# Pairing charges and covering hydrophobic surface on a specificity subunit

How can a binder cover exposed hydrophobic side chains when positive and negative charges crowd around them? This site poses that problem to a 92-residue minibinder. The target is specificity subunit S of a type I restriction-modification system from unclassified Candidatus Dependentiae, possibly just one domain of it.

Target sequence: MILDRYKRDILRALKYHFPDAKIYLFGSRATGKAKETSDIDLALDAGHELSFREMGRAQITLEHLNIPYKIDLVDCFSATPELKQYIERDRVLWSD

Starting binder: SREEEEELYRELRELIKRGDFSAREYVEKTEKILDKYFGLKSSTVKSIRSAYKRFKEEVEEVEKEFDEEYRQLELKYILKYFKSRINRLINR

Backbone model:
Amino acid sequence: MILDRYKRDILRALKYHFPDAKIYLFGSRATGKAKETSDIDLALDAGHELSFREMGRAQITLEHLNIPYKIDLVDCFSATPELKQYIERDRVLWSD
Amino acid sequence: SREEEEELYRELRELIKRGDFSAREYVEKTEKILDKYFGLKSSTVKSIRSAYKRFKEEVEEVEKEFDEEYRQLELKYILKYFKSRINRLINR
């Protein structure tokens, strides 16, 4: 799959910023409903709430990877209950 | 009141739709809106105030950064994640 091509680089970048976090794929690419233009939706579970700045620094690192997809990051600890339920429905663990 | 909460959400929605303010301007404009509704105490409004407080603090921290290009990148994404948080809180 196209995601397998970029998965290792994405995980390396995110683990650099969040070494102990669990990282989940969710959204259309996790449900099999993705189009070629679909975002890559990732949920971060670091065991605590992440600041906007921490999320932003991770996003800056991801942009330097020249991956041709928009990567949307969500902090599990700051997600609304509705978003948490949406994520948990079909999420796929990407990290170990 | 419920009517006041919906009006607060409307004002915040209109503010975060704009793309033409600096991060500092969003801090100031958000503060003015929240001050207008200072009496609201629901869990959603408390979450909005908490998100605002963190946003303001983080903007202030980043504005101390020496490297202008990196500062602008950080401010861009801090603002993006703040807007996203507010949007999810008001549109659930």
């Amino acid at each position: 799959m196209i995601l397998d091509r970029y998965k290792r680089d994405i995980l390396r970048a995110l683990k650099y910023h969040f070494p102990d976090a669990k990282i989940y794929l969710f959204g259309s690419r996790a449900t099999g409903k993705a189009k070629e233009t679909s975002d890559i939706d990732l949920a971060l579970d670091a065991g605590h709430e992440l600041s906007f700045r921490e999320m932003g620094r991770a996003q800056i690192t991801l942009e330097h990877l020249n991956i041709p997809y928009k990567i949307d990051l969500v902090d599990c600890f700051s997600a609304t209950p509705e978003l948490k339920q949406y994520i948990e429905r079909d999420r796929v663990l990407w990290s170990d | 009141s419920r009517e006041e909460e919906e009006e607060l959400y409307r004002e915040l929605r209109e503010l975060i739709k704009r793309g033409d303010f600096s991060a500092r301007e969003y801090v100031e404009k958000t503060e003015k809106i929240l001050d207008k509704y200072f009496g609201l105490k629901s869990s959603t409004v408390k979450s909005i105030r908490s998100a605002y407080k963190r946003f303001k603090e983080e903007v202030e921290e980043v504005e101390k950064e020496f490297d202008e290009e990196y500062r602008q990148l950080e401010l861009k994404y801090i603002l993006k994640y703040f807007k996203s948080r507010i949007n999810r809180l008001i549109n659930r």

All structures and effects here are computed predictions, and real binding may differ. Each trial makes swaps in the template, the best binder so far, and is judged against it.

## The surface around target R53

Problem 1. Does E74K+I78V+R85N strengthen or weaken the complex?

Solution. It is predicted to weaken it greatly, leaving no reliable placement. In the template's helix 4, E74 pairs with target R53 and R57, I78 rests on target F52 and R53, and R85 pairs with target E49. Lysine may repel the arginines, though the other swaps could also contribute.

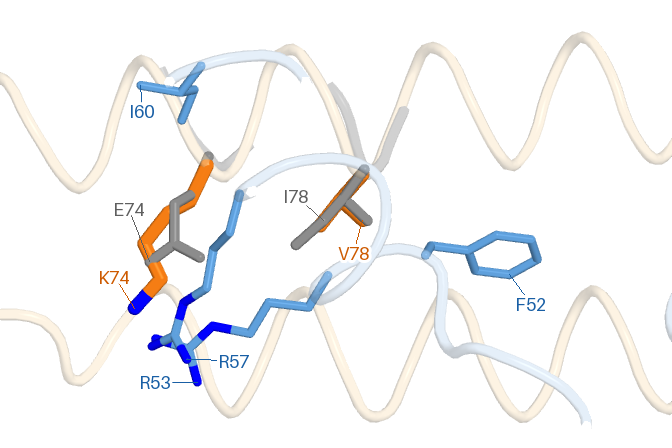
E74K and I78V overlaid on the template's pose near target F52, R53 and R57, with old side chains gray, new ones orange and target residues blue. In every panel, a dashed line is a polar contact in that particular model; the text follows the consensus of the predictions, so the two can differ.

Problem 2. How would binding shift with V62G+Y70A?

Solution. It would likely weaken sharply. In helix 3, glycine only grazes target R53, which valine packed against. In helix 4, alanine loses tyrosine's contact with target I60. Binder E65 also loses its salt bridge to target R53.

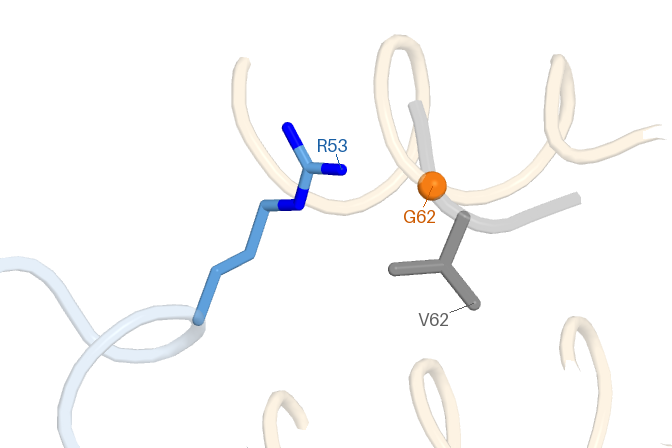
V62G beside target R53.

Problem 3. Is binding gained or reduced with E61Q+F82W+R88M?

Solution. Reduced, by prediction. Neutral Q61 gives up a salt bridge to target R53. W82 still meets target F52, while M88 trades target L83 for D72 and V74. The whole binder shifts, obscuring which swap matters.

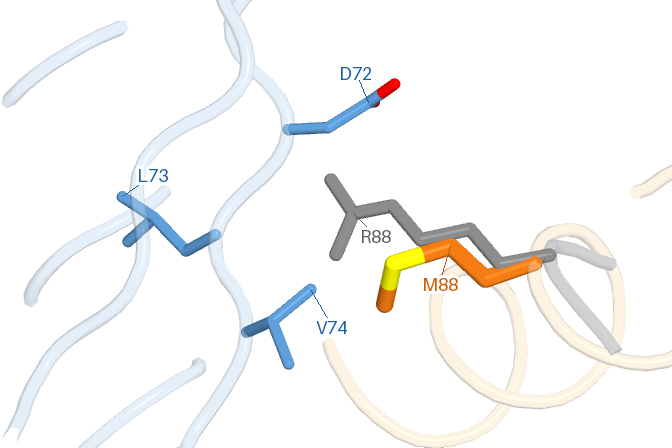
R88M near target D72 and V74, with the old binder overlaid on the new pose.

Problem 4. Does E58Q+Y70F+R88P strengthen or weaken the complex?

Solution. It is expected to weaken it. Q58 keeps glutamate's hydrogen bonds to the backbone of target F52 and R53, but loses the charge and the packing on target S51. F70 still touches target I60. P88 meets target T80 instead of L83, and proline may strain helix 4.

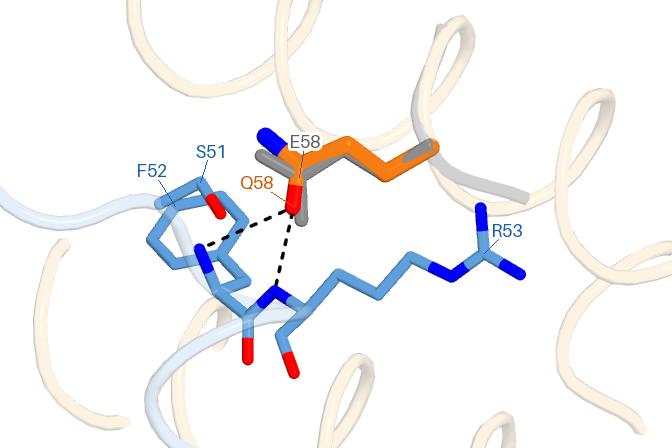
E58Q beside target S51, F52 and R53.

Problem 5. How would binding shift with R85H+R92N?

Solution. It would probably not shift. H85 still packs against target F52 and S78, so arginine's salt bridge to target E49 and hydrogen bond to S78 seem dispensable. The terminal R92 only brushes target E82, leaving little to lose.

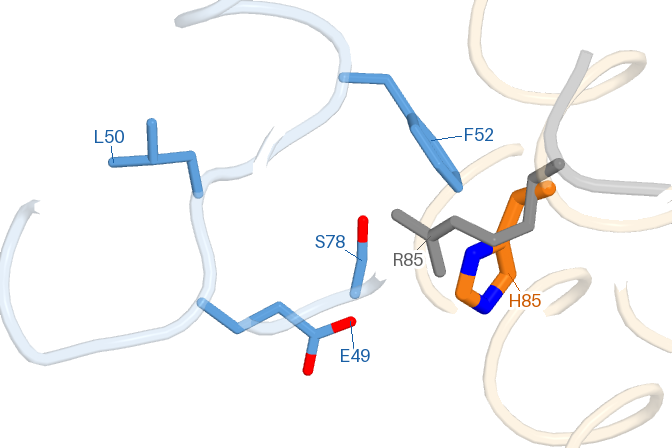
R85H near target E49, F52 and S78.

Problem 6. Is binding gained or reduced with V62A+E74D+Y77N?

Solution. The prediction is reduced binding. A62 leaves target R53, and the shorter D74 pairs with that arginine but no longer with target R57. N77 abandons tyrosine's contacts with target Q59, I60 and E63. The binder moves, and its E61 and E65 salt bridges break.

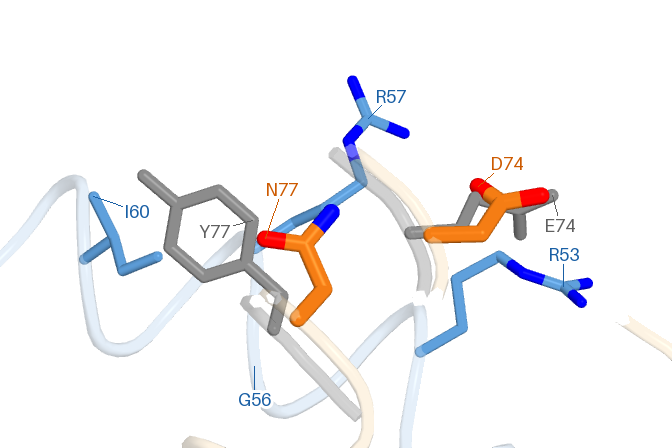
Y77N and E74D near target R53, G56 and R57, with the old binder overlaid on the new pose.

Problem 7. Does E61L+E74A strengthen or weaken the complex?

Solution. It should weaken it severely, and the modelled position becomes uncertain. Both glutamates pair with target R53 in the template. Their nonpolar replacements cannot, which suggests this arginine needs acidic partners.

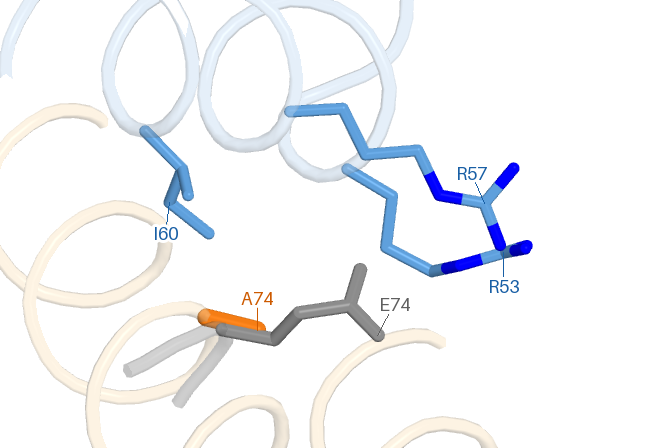
E74A near target R53, R57 and I60.

## Target F52 and its neighbors

Problem 8. How would binding shift with E65Q+Y70W+F82S?

Solution. It would likely fall steeply. Q65, in a loop, loses its salt bridge to target R53, while W70 stays on target I60. S82 still touches target F52, but a small polar group probably covers that ring poorly.

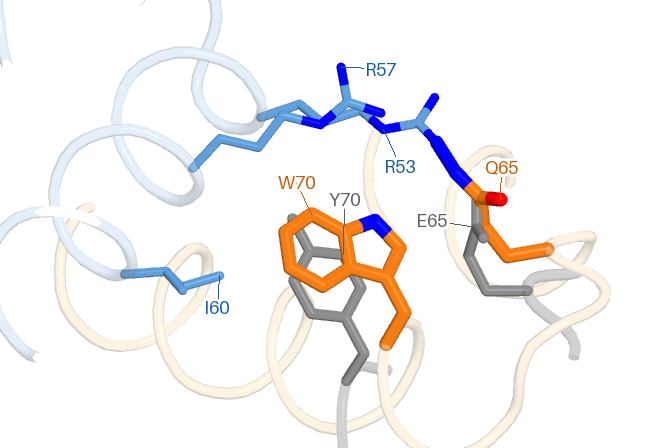
Y70W and E65Q near target R53, R57 and I60.

Problem 9. Is binding gained or reduced with R85I+L89H?

Solution. Reduced, as modelled. I85 keeps target F52 but loses target E49 and S78, and H89 drops a faint contact with target T80. Since H85 is tolerated without the salt bridge, losing target S78 may matter more.

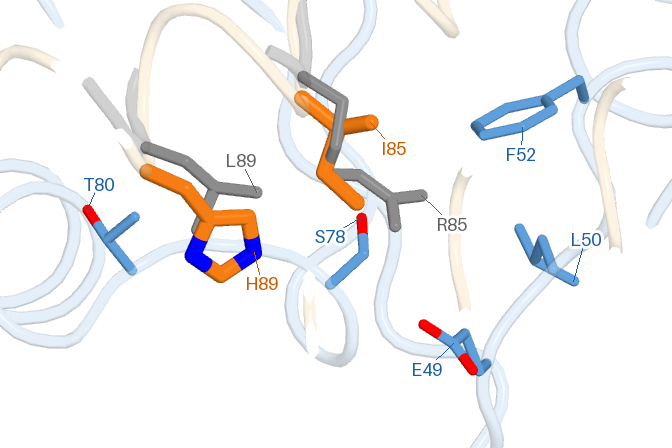
R85I and L89H near target F52, S78 and T80.

Problem 10. Does I78D+R88Y strengthen or weaken the complex?

Solution. It is predicted to weaken it greatly, and no dependable pose emerges. Aspartate puts a charge where isoleucine covers target F52, a plausibly costly exchange. Tyrosine also replaces the arginine lying against target L83, so the cause stays open.

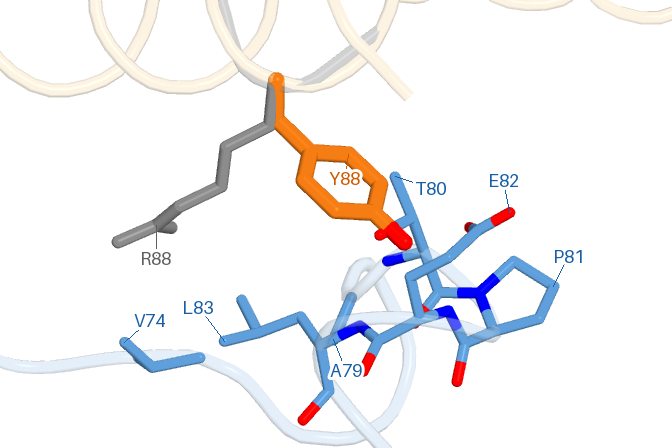
R88Y overlaid on the template's pose near target V74, T80 and L83.

Problem 11. How would binding shift with R54K+R85H?

Solution. It would probably hold steady. K54, in helix 3, preserves the salt bridge to target E49 and now leans on target F52. H85 again packs on target F52 and S78.

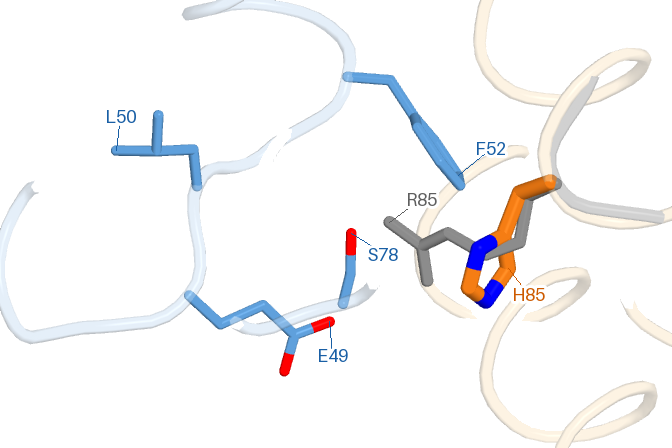
R85H near target E49, F52 and S78.

## The target helix from F52 to E63

Problem 12. Is binding gained or reduced with R54K+Y77E+Y81G?

Solution. Gained, by prediction, and this becomes the template. E77 trades tyrosine's contacts with target G56, Q59, I60 and E63 for salt bridges to target R53 and R57. G81 removes a ring that lay across target F52, M55, G56 and L73. K54 keeps target E49 and adds a hydrogen bond to the target L50 backbone.

The binder resettles, bringing its K76 onto target I60 and its K80 onto target G56 and Q59, while its E61, V62 and E65 leave target R53. Less bulk and better charge matching may allow this fit, but no swap is tested alone.

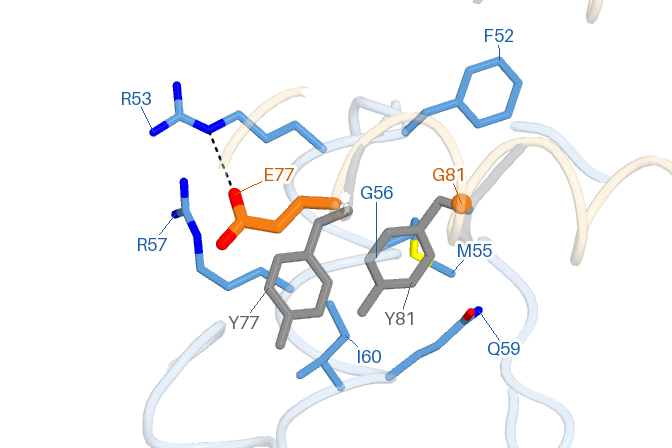
Y77E and Y81G near target F52, R53, G56 and R57, with the old binder overlaid on the new pose.

Problem 13. Does E58A+K80Q strengthen or weaken the complex?

Solution. It is expected to weaken it badly, with the docking left unresolved. Alanine cannot make glutamate's hydrogen bonds to the backbone of target F52 and R53. Glutamine cannot form lysine's salt bridge to target E63.

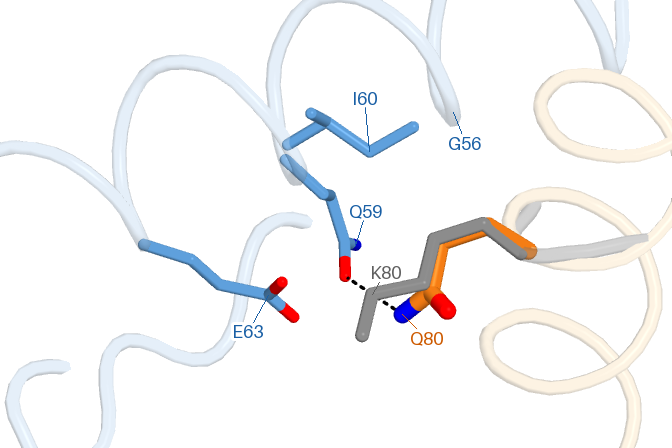
K80Q near target Q59, I60 and E63.

Problem 14. How would binding shift with E58D+F82N+R85Q?

Solution. It would likely drop sharply, and no trustworthy arrangement is found. All the replaced residues pack on target F52. Aspartate keeps the charge but may fall short of the target backbone, and the amides probably cover the ring less well.

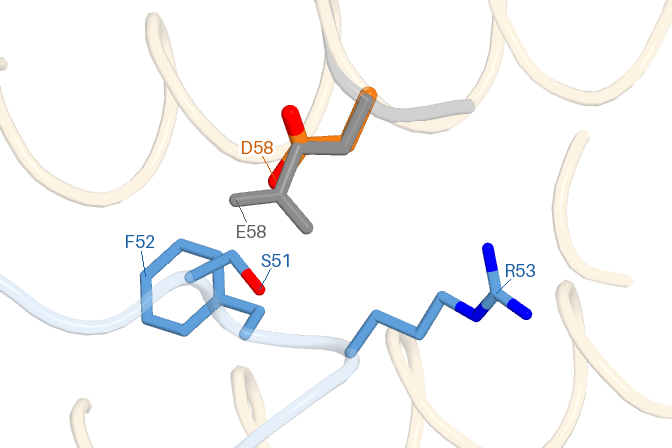
E58D overlaid on the template's pose near target S51, F52 and R53.

Problem 15. Is binding gained or reduced with K80L+R92K?

Solution. Neither; predicted binding is about the same. Of lysine's partners, L80 keeps only target I60, and K92 makes no lasting contact. The salt bridge to target E63 thus looks optional, pointing toward E58A as the larger cost in trial 13.

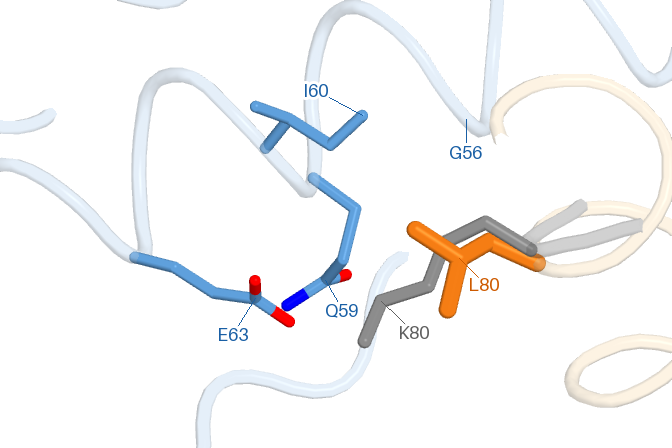
K80L near target Q59, I60 and E63.

Problem 16. Does A51L+K54L+E74D strengthen or weaken the complex?

Solution. It should weaken it greatly, leaving the pose in doubt. L54 can neither pair with target E49 nor bond to the target L50 backbone. L51 adds bulk where alanine skims target F52, and D74 shortens a partner of target R53.

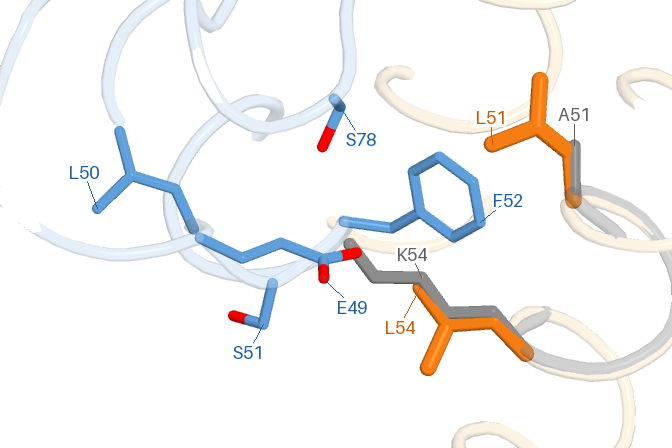
K54L and A51L overlaid on the template's pose near target E49, L50 and F52.

Problem 17. How would binding shift with E58S+Y70M?

Solution. It would probably weaken substantially. S58 bonds to the target backbone at R53 but no longer at F52, and binder K54 loses its backbone bond too. Position 70 only grazes the target before and after, so serine's short reach is the likelier cause.

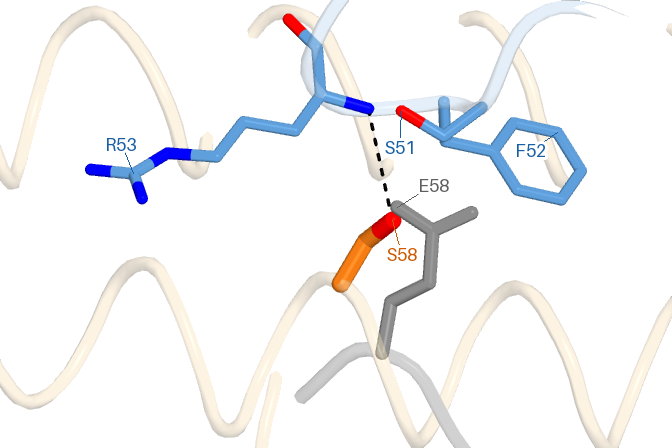
E58S beside target S51, F52 and R53.

## The edges of the site

Problem 18. Is binding gained or reduced with V62A+R85H?

Solution. Gained, as computed, making this the template. H85 replaces arginine's hydrogen bond to target S78 with packing, and stays on target F52. Position 62 has no steady contact either way. These contacts do not clearly explain the gain, since R85H accompanies no change in trials 5 and 11.

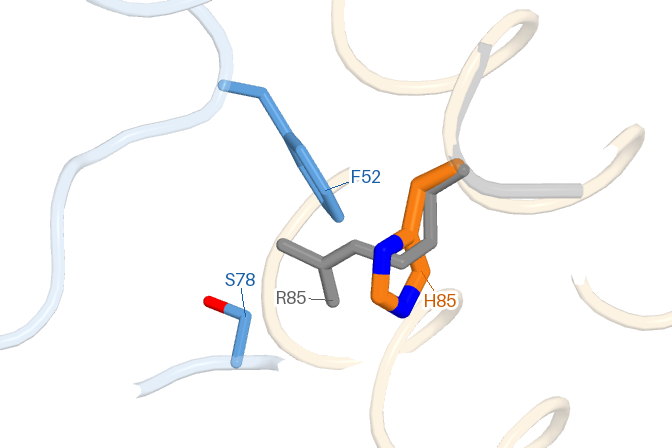
R85H beside target F52 and S78.

Problem 19. Does T30V+E74D+K80V strengthen or weaken the complex?

Solution. It is predicted to do neither. Position 30, in helix 2, stays off the interface, and D74 keeps the salt bridge to target R53. V80 packs on target G56, Q59 and I60 without pairing with E63. Binder Y70 loses a hydrogen bond to target R53, with no evident net cost.

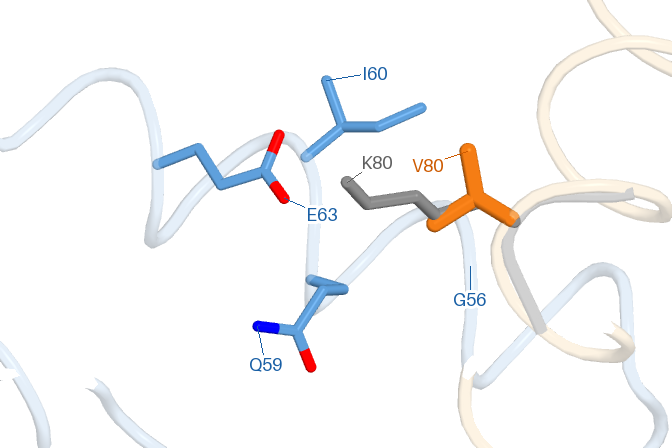
K80V near target G56, Q59, I60 and E63.

## What this target wants

The best design comes from trial 18, carries R54K+V62A+Y77E+Y81G+R85H, and has a confidently predicted interface.

Final binder: SREEEEELYRELRELIKRGDFSAREYVEKTEKILDKYFGLKSSTVKSIRSAYKKFKEEVEEAEKEFDEEYRQLELKEILKGFKSHINRLINR

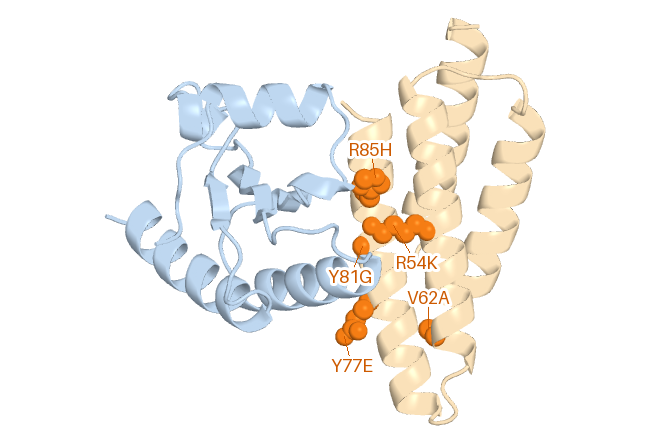
The final complex, with the target pale blue, the binder pale orange and changed side chains as orange spheres.

The predictions favor acids at binder 74 and 77, facing target R53 and R57, and a full-length glutamate at binder 58 to reach the backbone of target F52 and R53. They also favor a positive side chain at binder 54, opposite target E49.

Around target F52, the preferred cover is binder F55, F82 and H85, with glycine at 81 in this pose. Binder I78 rests on target R53, and binder R88 reaches target D72, V74 and L83. Binder 80 appears to accept lysine, leucine or valine.

The predictions argue against removing the acid at binder 74, shortening 58, making 54 nonpolar, or putting small polar groups at 78 or 82. Because the swaps come in groups, each preference remains an inference.